# Designing a minibinder against a bacterial ABM domain-containing protein

The target is a bacterial ABM domain-containing protein.

Target sequence: MYIVNVPIQIKEGFKEQFVAGIKENASHAQNDESGCLQFNVIQDSNDSNRIWVYEVYKDEAAFAAHQQSPHYLKFRGMSDEWRADTSAQGAGRGCANIWPPDDDWS

Starting binder: QLPPVSAESVREVLRELEAIFAKLGPGKLAELERAAEEAPDPESAAQAMMLVFSINAKYISDEDFYGLIERVRENNPEVLESFIRSNRASFFQ

Predicted complex (target, then binder):
């Protein structure tokens, strides 16, 4: 499995637009991409303008297909003005699953 | 393995983008053309024009947006890959 686990800082005043956009992107990823196994959009309890995305793909090729999808590129383009400038909190792109074992996921 | 981004691929993709941006008005069309013209090399031009296309997504019909991406994937996949690579640096920002 190929896992993306990253925080996104939203610019003050743009939360509603960002959340609506990323929910649409997540819906297309889950419904239209056979290689997208999970796509969670998560509110950070300690910062109302920070969300986390937790994405699980079959493999790196499936994630690459997501990044080439029209729905991802549309969301990424529209959301550029809604994102606050932040440094990466960690290299959550391309994480591997340790537990539960890959075969136990359904 | 994809070929390097060529000036020919830039012109092909730019021509398609110009058709879309003409619908948005002369100001938006000029911004697109300036982004491609001011770039120092074909790969930078591809990245710049695709960025302008992407940030203007809210003004572009889904048919035009989705159609352009599918055509670039089919005909100029190295342009799309170069753009995605440039975006990965900001994926976590």
């Amino acid at each position: 499995m190929y896992i993306v686990n990253v925080p996104i800082q939203i610019k003050e005043g743009f939360k509603e637009q960002f959340v609506a956009g990323i929910k649409e992107n997540a819906s297309h990823a889950q419904n239209d991409e056979s290689g997208c196994l999970q796509f969670n959009v998560i509110q950070d309890s300690n910062d109302s303008n920070r969300i986390w995305v937790y994405e699980v793909y079959k493999d790196e090729a499936a994630f690459a297909a997501h990044q080439q999808s029209p729905h991802y590129l549309k969301f990424r383009g529209m959301s550029d003005e809604w994102r606050a400038d932040t440094s990466a909190q960690g290299a959550g792109r391309g994480c591997a699953n340790i537990w539960p074992p890959d075969d136990d996921w359904s | 393995q994809l070929p390097p981004v060529s000036a020919e691929s830039v012109r092909e993709v730019l021509r398609e983008l110009e058709a879309i941006f003409a619908k948005l008005g002369p100001g938006k069309l000029a911004e697109l053309e300036r982004a491609a013209e001011e770039a120092p090399d074909p790969e930078s031009a591809a990245q710049a024009m695709m960025l302008v296309f992407s940030i203007n997504a809210k003004y572009i019909s889904d048919e035009d947006f989705y159609g352009l991406i599918e055509r670039v994937r089919e005909n100029n996949p190295e342009v799309l890959e170069s753009f995605i690579r440039s975006n990965r640096a900001s994926f976590f920002q």

All structures and outcomes here are computed rather than measured, so read each binding effect as a prediction.

1. The starting binder is our first working design. It receives glutamine in place of Phe65, a helix 4 residue resting against target Leu73 and Lys74. Were the binder to take this on, the predicted result would be weaker binding, so Phe65 stays. The variant cannot be placed reliably, perhaps because a polar amide poorly covers that hydrocarbon surface.

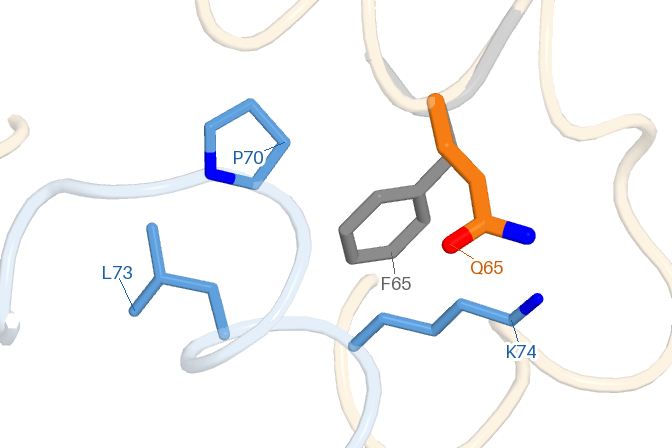
Glutamine (orange) in place of Phe65 (gray), overlaid on the earlier pose, with target Pro70, Leu73 and Lys74 (blue). Here and below, any dashes link polar atoms that lie close in one sampled model; some don't hold up in repeat predictions, and the text doesn't count them.

2. Next come methionine in place of Ile55, which grazes target Gly77 and Asp80 from helix 3, and alanine in place of Leu80, which grazes target Gln68 and Leu73 from helix 5. In the model, the pair makes the binder less sticky and is dropped. No dependable pose emerges, and neither mutation can be blamed alone.

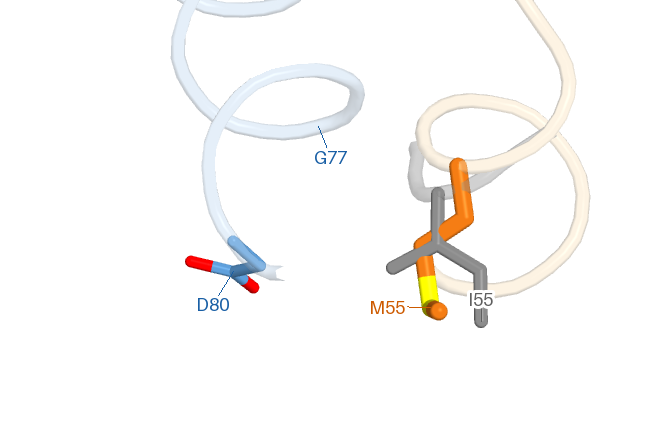
Methionine in place of Ile55, with target Gly77 and Asp80.

3. This design has isoleucine in place of Tyr66, which lies against target Pro70, and methionine in place of the lightly engaged Leu80. It is predicted to perform like the working design and is not kept. Its placement is uncertain, so contacts cannot explain the tie.

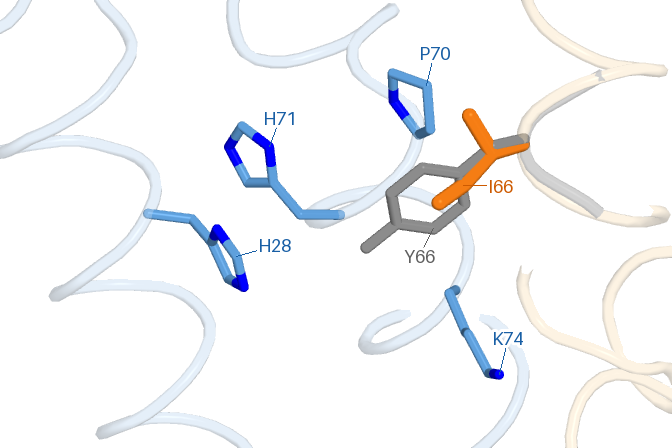
Isoleucine in place of Tyr66, with target His28, Pro70, His71 and Lys74.

4. Helix 5 takes arginine in place of Ser90, which hydrogen-bonds to target Arg76, and isoleucine in place of Phe91, which contacts target Tyr72 and Arg76. The computed result is a comparable hit, and the working design stands. Binder Ile91 still meets target Arg76, while binder Arg90 brings a like charge near it, apparently at little net cost.

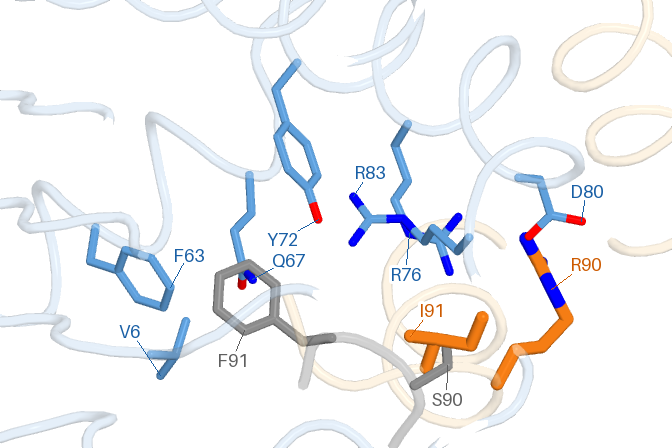
Arginine in place of Ser90 and isoleucine in place of Phe91, with target Tyr72, Arg76 and Asp80.

5. One change is made in helix 5: arginine in place of Ile84, which sits against target Gln67 and Gln68. The outcome is a large predicted improvement, and this becomes the working design. Arg84 keeps those contacts, reaches target Ala64 and hydrogen-bonds to target Gln67, which loses its bond to binder Arg88. Arginine probably suits this site because its long stem packs while its tip bonds to an amide.

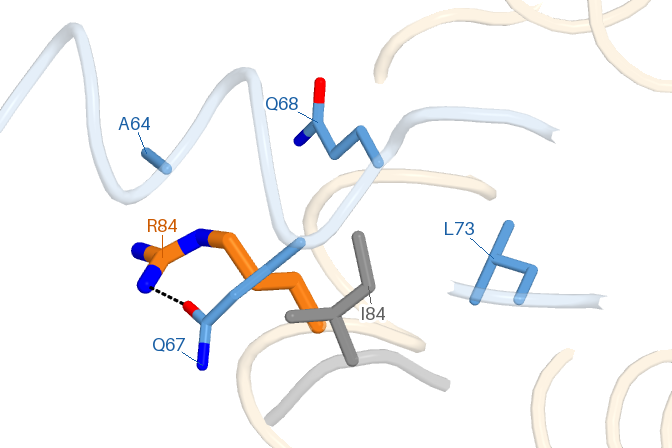
Arginine in place of Ile84, with target Ala64, Gln67, Gln68 and Leu73.

6. Consider glycine in place of Phe65, the ring over target Leu73 and Lys74, with tyrosine in place of binder Glu81, which hydrogen-bonds to target Gln68. Adopting both would bring a large predicted loss of binding, so neither is kept. The pose is unresolved. Glycine removes the ring and may loosen helix 4, but the tyrosine could also contribute.

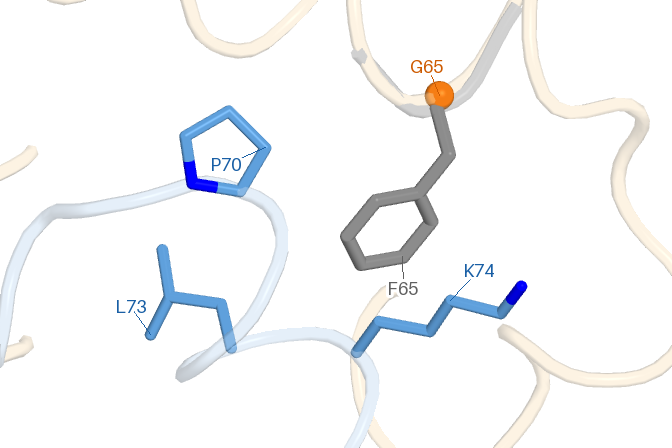
Glycine in place of Phe65, overlaid on the earlier pose, with target Pro70, Leu73 and Lys74.

7. Leucine in place of Phe65 alters the same contact with target Leu73 and Lys74. The modelled binder is less sticky, and phenylalanine remains. Leu65 meets target Pro70 and Lys74 but misses Leu73, and binder Ala57 loses touch with target Lys74. Hydrophobicity alone seems insufficient without the ring's breadth.

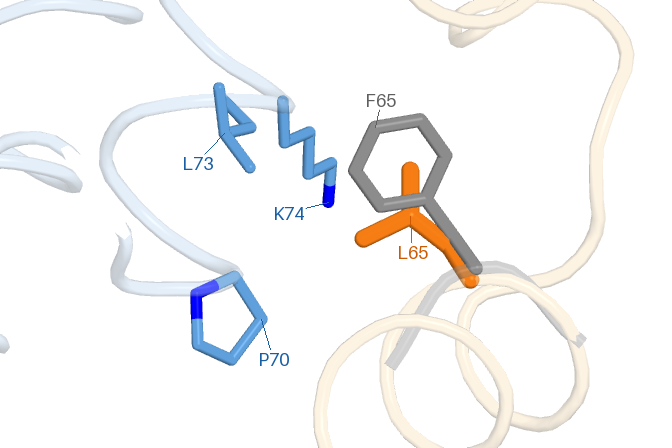
Leucine in place of Phe65, with target Pro70, Leu73 and Lys74.

8. Helix 4 now carries tyrosine in place of Arg73, which hydrogen-bonds to the backbone of target Gln68. This design is predicted to underperform the working design by a wide margin and is set aside. It finds no reliable placement, possibly because a rigid ring cannot reproduce arginine's flexible reach to the backbone.

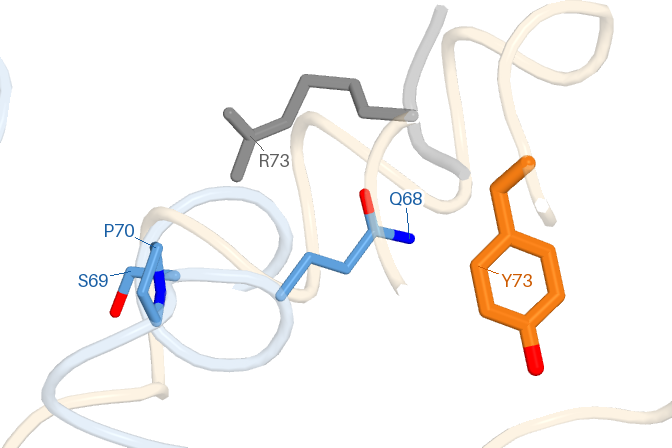
Tyrosine in place of Arg73, overlaid on the earlier pose, with target Gln68, Ser69 and Pro70.

9. Helix 5 takes aspartate in place of Phe83, which leans on target Leu73 and Arg76. The prediction is a much weaker hit, so Phe83 stays. Binder Asp83 forms a salt bridge with target Arg76, but the pose shifts. Binder Gln93 gains contact with target Arg93, while binder Ser54 loses its hydrogen bonds to the target backbone. The charge pair apparently cannot repay the lost hydrophobic packing.

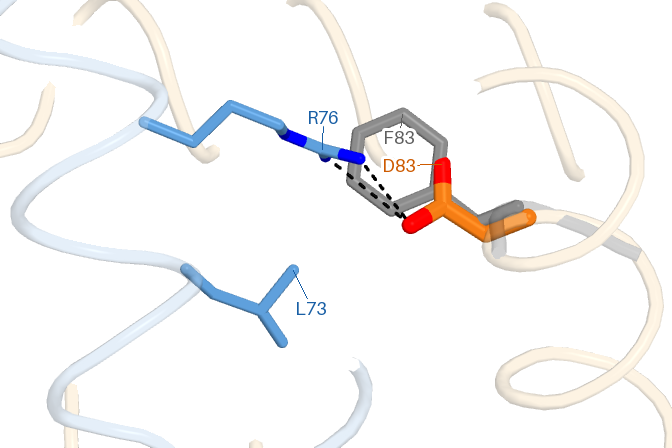
Aspartate in place of Phe83, with target Leu73 and Arg76.

10. The next mutation is glutamine in place of Ser54, which hydrogen-bonds from helix 3 to the backbone of target Leu73 and Gly77. Predicted binding improves, and Gln54 joins Arg84 in the working design. It keeps the bond to target Leu73 and lies across Gly77. Glycine has no side chain, which likely leaves room for the longer residue to fill.

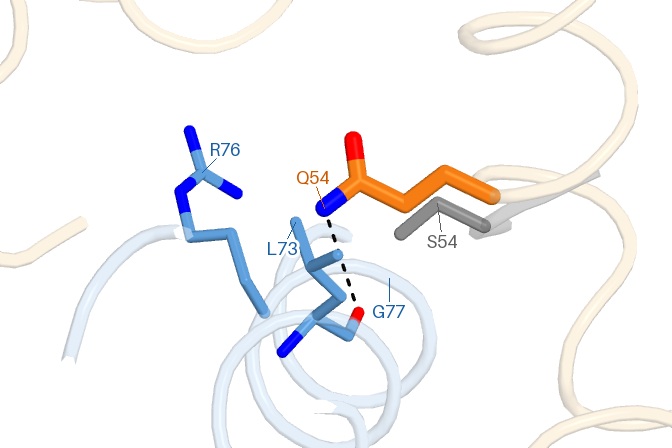
Glutamine in place of Ser54, with target Leu73, Arg76 and Gly77.

11. The binder's tail receives lysine in place of Phe92, which only brushes target Val4 and Val6. Taking this on would leave predicted binding about the same, and it is not adopted. Lys92 makes no lasting target contact, while binder Arg73 regains its bond to the backbone of target Gln68. The ring probably contributes little here.

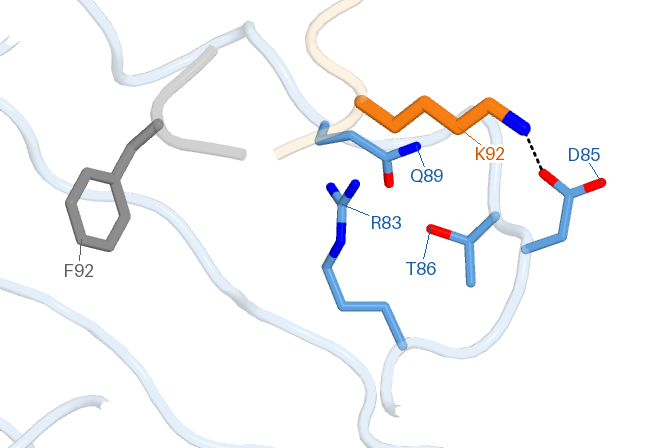
Lysine in place of Phe92, with the old binder overlaid on the new pose and target Arg83, Asp85, Thr86 and Gln89.

12. The last position takes glutamate in place of Gln93, which skims target Tyr72 and Arg83. In the model, the binder is about as sticky as before, so Gln93 remains. Glu93 only skims target Gln89, suggesting that this end is too loosely engaged for the charge to matter.

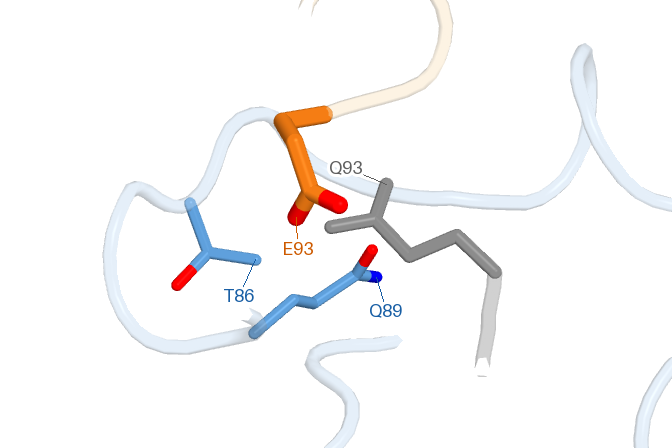
Glutamate in place of Gln93, with the old binder overlaid on the new pose and target Thr86 and Gln89.

13. This design combines glutamate in place of Phe65, over target Leu73 and Lys74, with leucine in place of Ile69, against target Pro70 and Leu73. It is predicted to fall far below the working design and is discarded. No trustworthy pose results. A charge on this hydrophobic patch is a plausible cause, though the leucine's effect is not isolated.

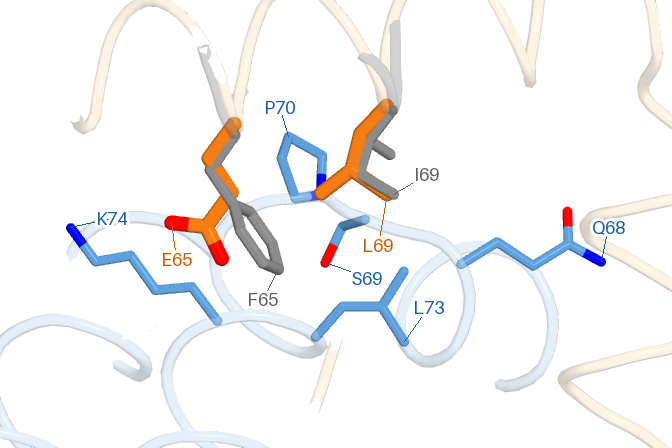
Glutamate in place of Phe65 and leucine in place of Ile69, overlaid on the earlier pose, with target Pro70, Leu73 and Lys74.

14. Here the binder has arginine in place of Phe91, which at this stage just reaches target Arg93. It is a comparable hit by prediction and is not carried forward. Arg91 lies along target Arg76 and forms a salt bridge with target Asp80, so repulsion and attraction may roughly cancel.

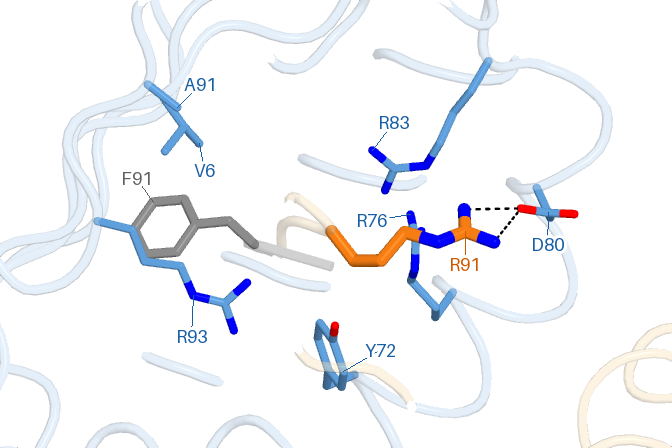
Arginine in place of Phe91, with target Arg76, Asp80, Arg83 and Arg93.

15. A change is made in helix 3: threonine in place of Ala57, which nestles against target Lys74 and Gly77. Computed binding declines, and alanine stays. Thr57 keeps both contacts and adds target Met78, so the contacts alone do not explain the decline. Its branched side chain may crowd the site or suit the helix less well.

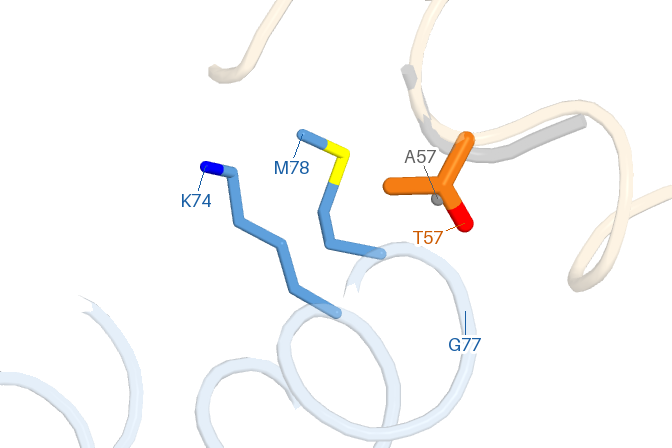
Threonine in place of Ala57, with target Lys74, Gly77 and Met78.

16. Glutamate in place of Phe65 now appears alone, replacing the ring on target Leu73 and Lys74. Were the binder to accept it, a large loss of binding would be expected, so the working design stands. The pose is again uncertain. Despite the nearby target lysine, this site seems to favor nonpolar cover over an opposite charge.

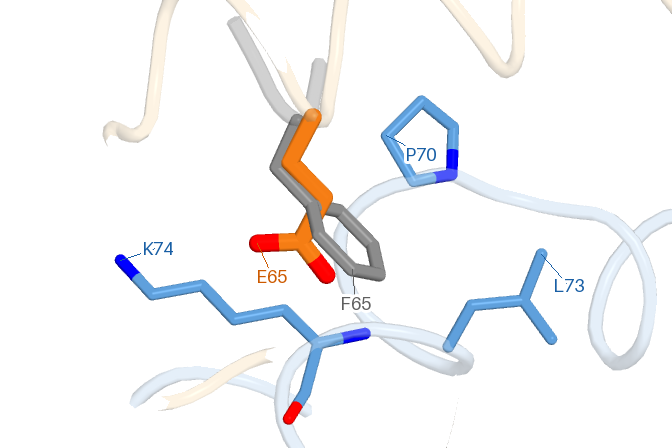
Glutamate in place of Phe65, with target Pro70, Leu73 and Lys74.

17. Next come aspartate in place of Ile55 and glutamate in place of Arg88, where neither old residue now holds a stable target contact. The pair makes the modelled binder stickier, and both enter the working design. Glu88 hydrogen-bonds to target Gln67 and lies against target Arg93, forming a salt bridge. Asp55 sits near the like charge of target Asp80, and binder Gln54 loses its bond to the backbone of target Leu73. The new bridge may help, but neither mutation is tested alone.

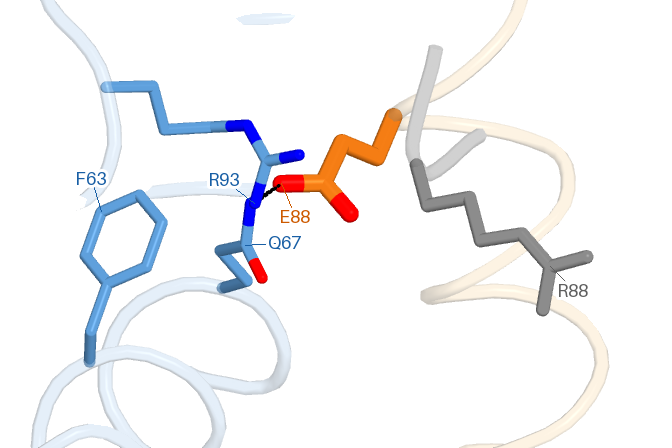
Glutamate in place of Arg88, with target Phe63, Gln67 and Arg93.

18. Helix 5 takes arginine in place of Asn87, whose backbone and side chain both hydrogen-bond to target Arg76. The binder is predicted to underperform the working design, so Asn87 stays. Arg87 bridges to target Asp80 but brings positive charge beside Arg76. Elsewhere, binder Ile60 and Tyr66 gain contacts with target Lys74, Gln54 trades packing for a hydrogen bond at target Leu73, and Phe91 leaves target Arg76. The disruption around that arginine likely outweighs the gains.

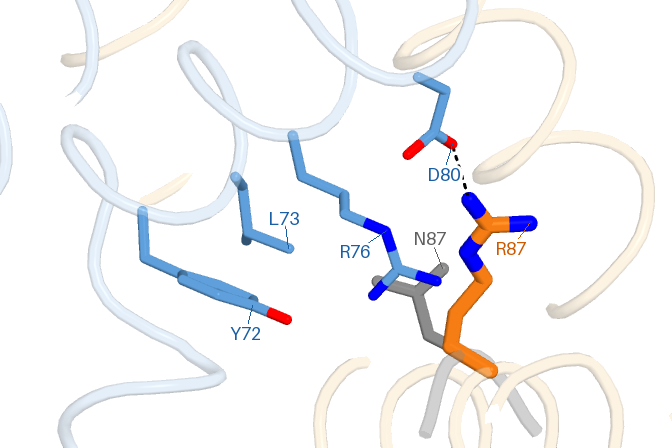
Arginine in place of Asn87, with target Tyr72, Leu73, Arg76 and Asp80.

19. This design has aspartate in place of Glu88, the partner of target Gln67 and Arg93. The prediction is a comparable hit, and Glu88 is retained. Asp88 keeps the hydrogen bond and salt bridge but not the packing, while binder Asp62 comes near the like charge of target Glu24. Side-chain length seems to matter little between these acids.

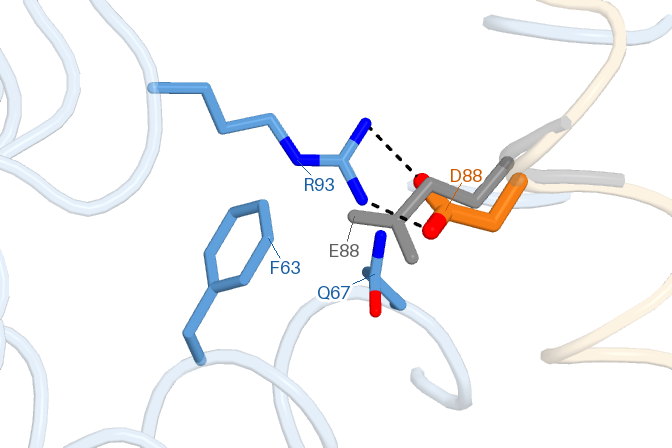
Aspartate in place of Glu88, with target Phe63, Gln67 and Arg93.

The best overall is design 17, which carries Gln54, Asp55, Arg84 and Glu88. It has a confidently modelled interface and is predicted to bind far better than the start.

Final binder: QLPPVSAESVREVLRELEAIFAKLGPGKLAELERAAEEAPDPESAAQAMMLVFQDNAKYISDEDFYGLIERVRENNPEVLESFRRSNEASFFQ

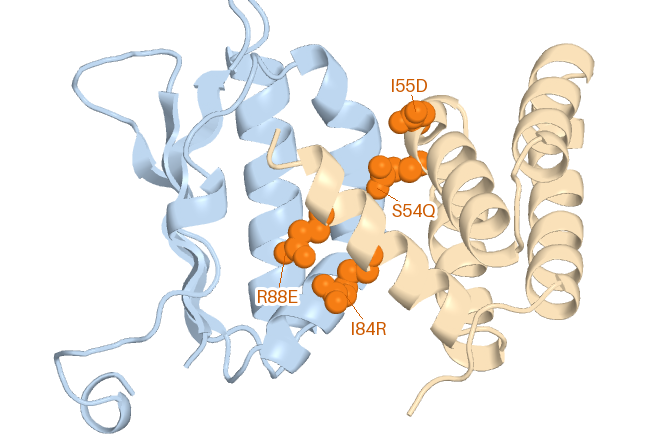
The final complex, with the target pale blue, the binder pale orange and side chains that differ from the start as orange spheres.

What does this target want from a binder? The predictions favor hydrophobic cover around target Leu73, supplied by the rings of binder Phe65 and Phe83, with Ile69 alongside. Near target Gly77, they favor a small alanine at binder position 57 and the longer glutamine at 54.

Around that core, they favor polar side chains on the binder: Arg84 for target Gln67, Arg73 for the backbone of target Gln68, and neutral Asn87 for target Arg76. Either acid at binder position 88 can pair with target Arg93, although the predicted gain appears only together with Asp55. Binder positions 90 to 93 tolerate the mutations tried.

The predictions argue against smaller or polar residues at binder position 65, threonine at 57 and tyrosine at 73. They also disfavor giving up ring packing or established hydrogen bonds for a salt bridge, as with aspartate at 83 or arginine at 87.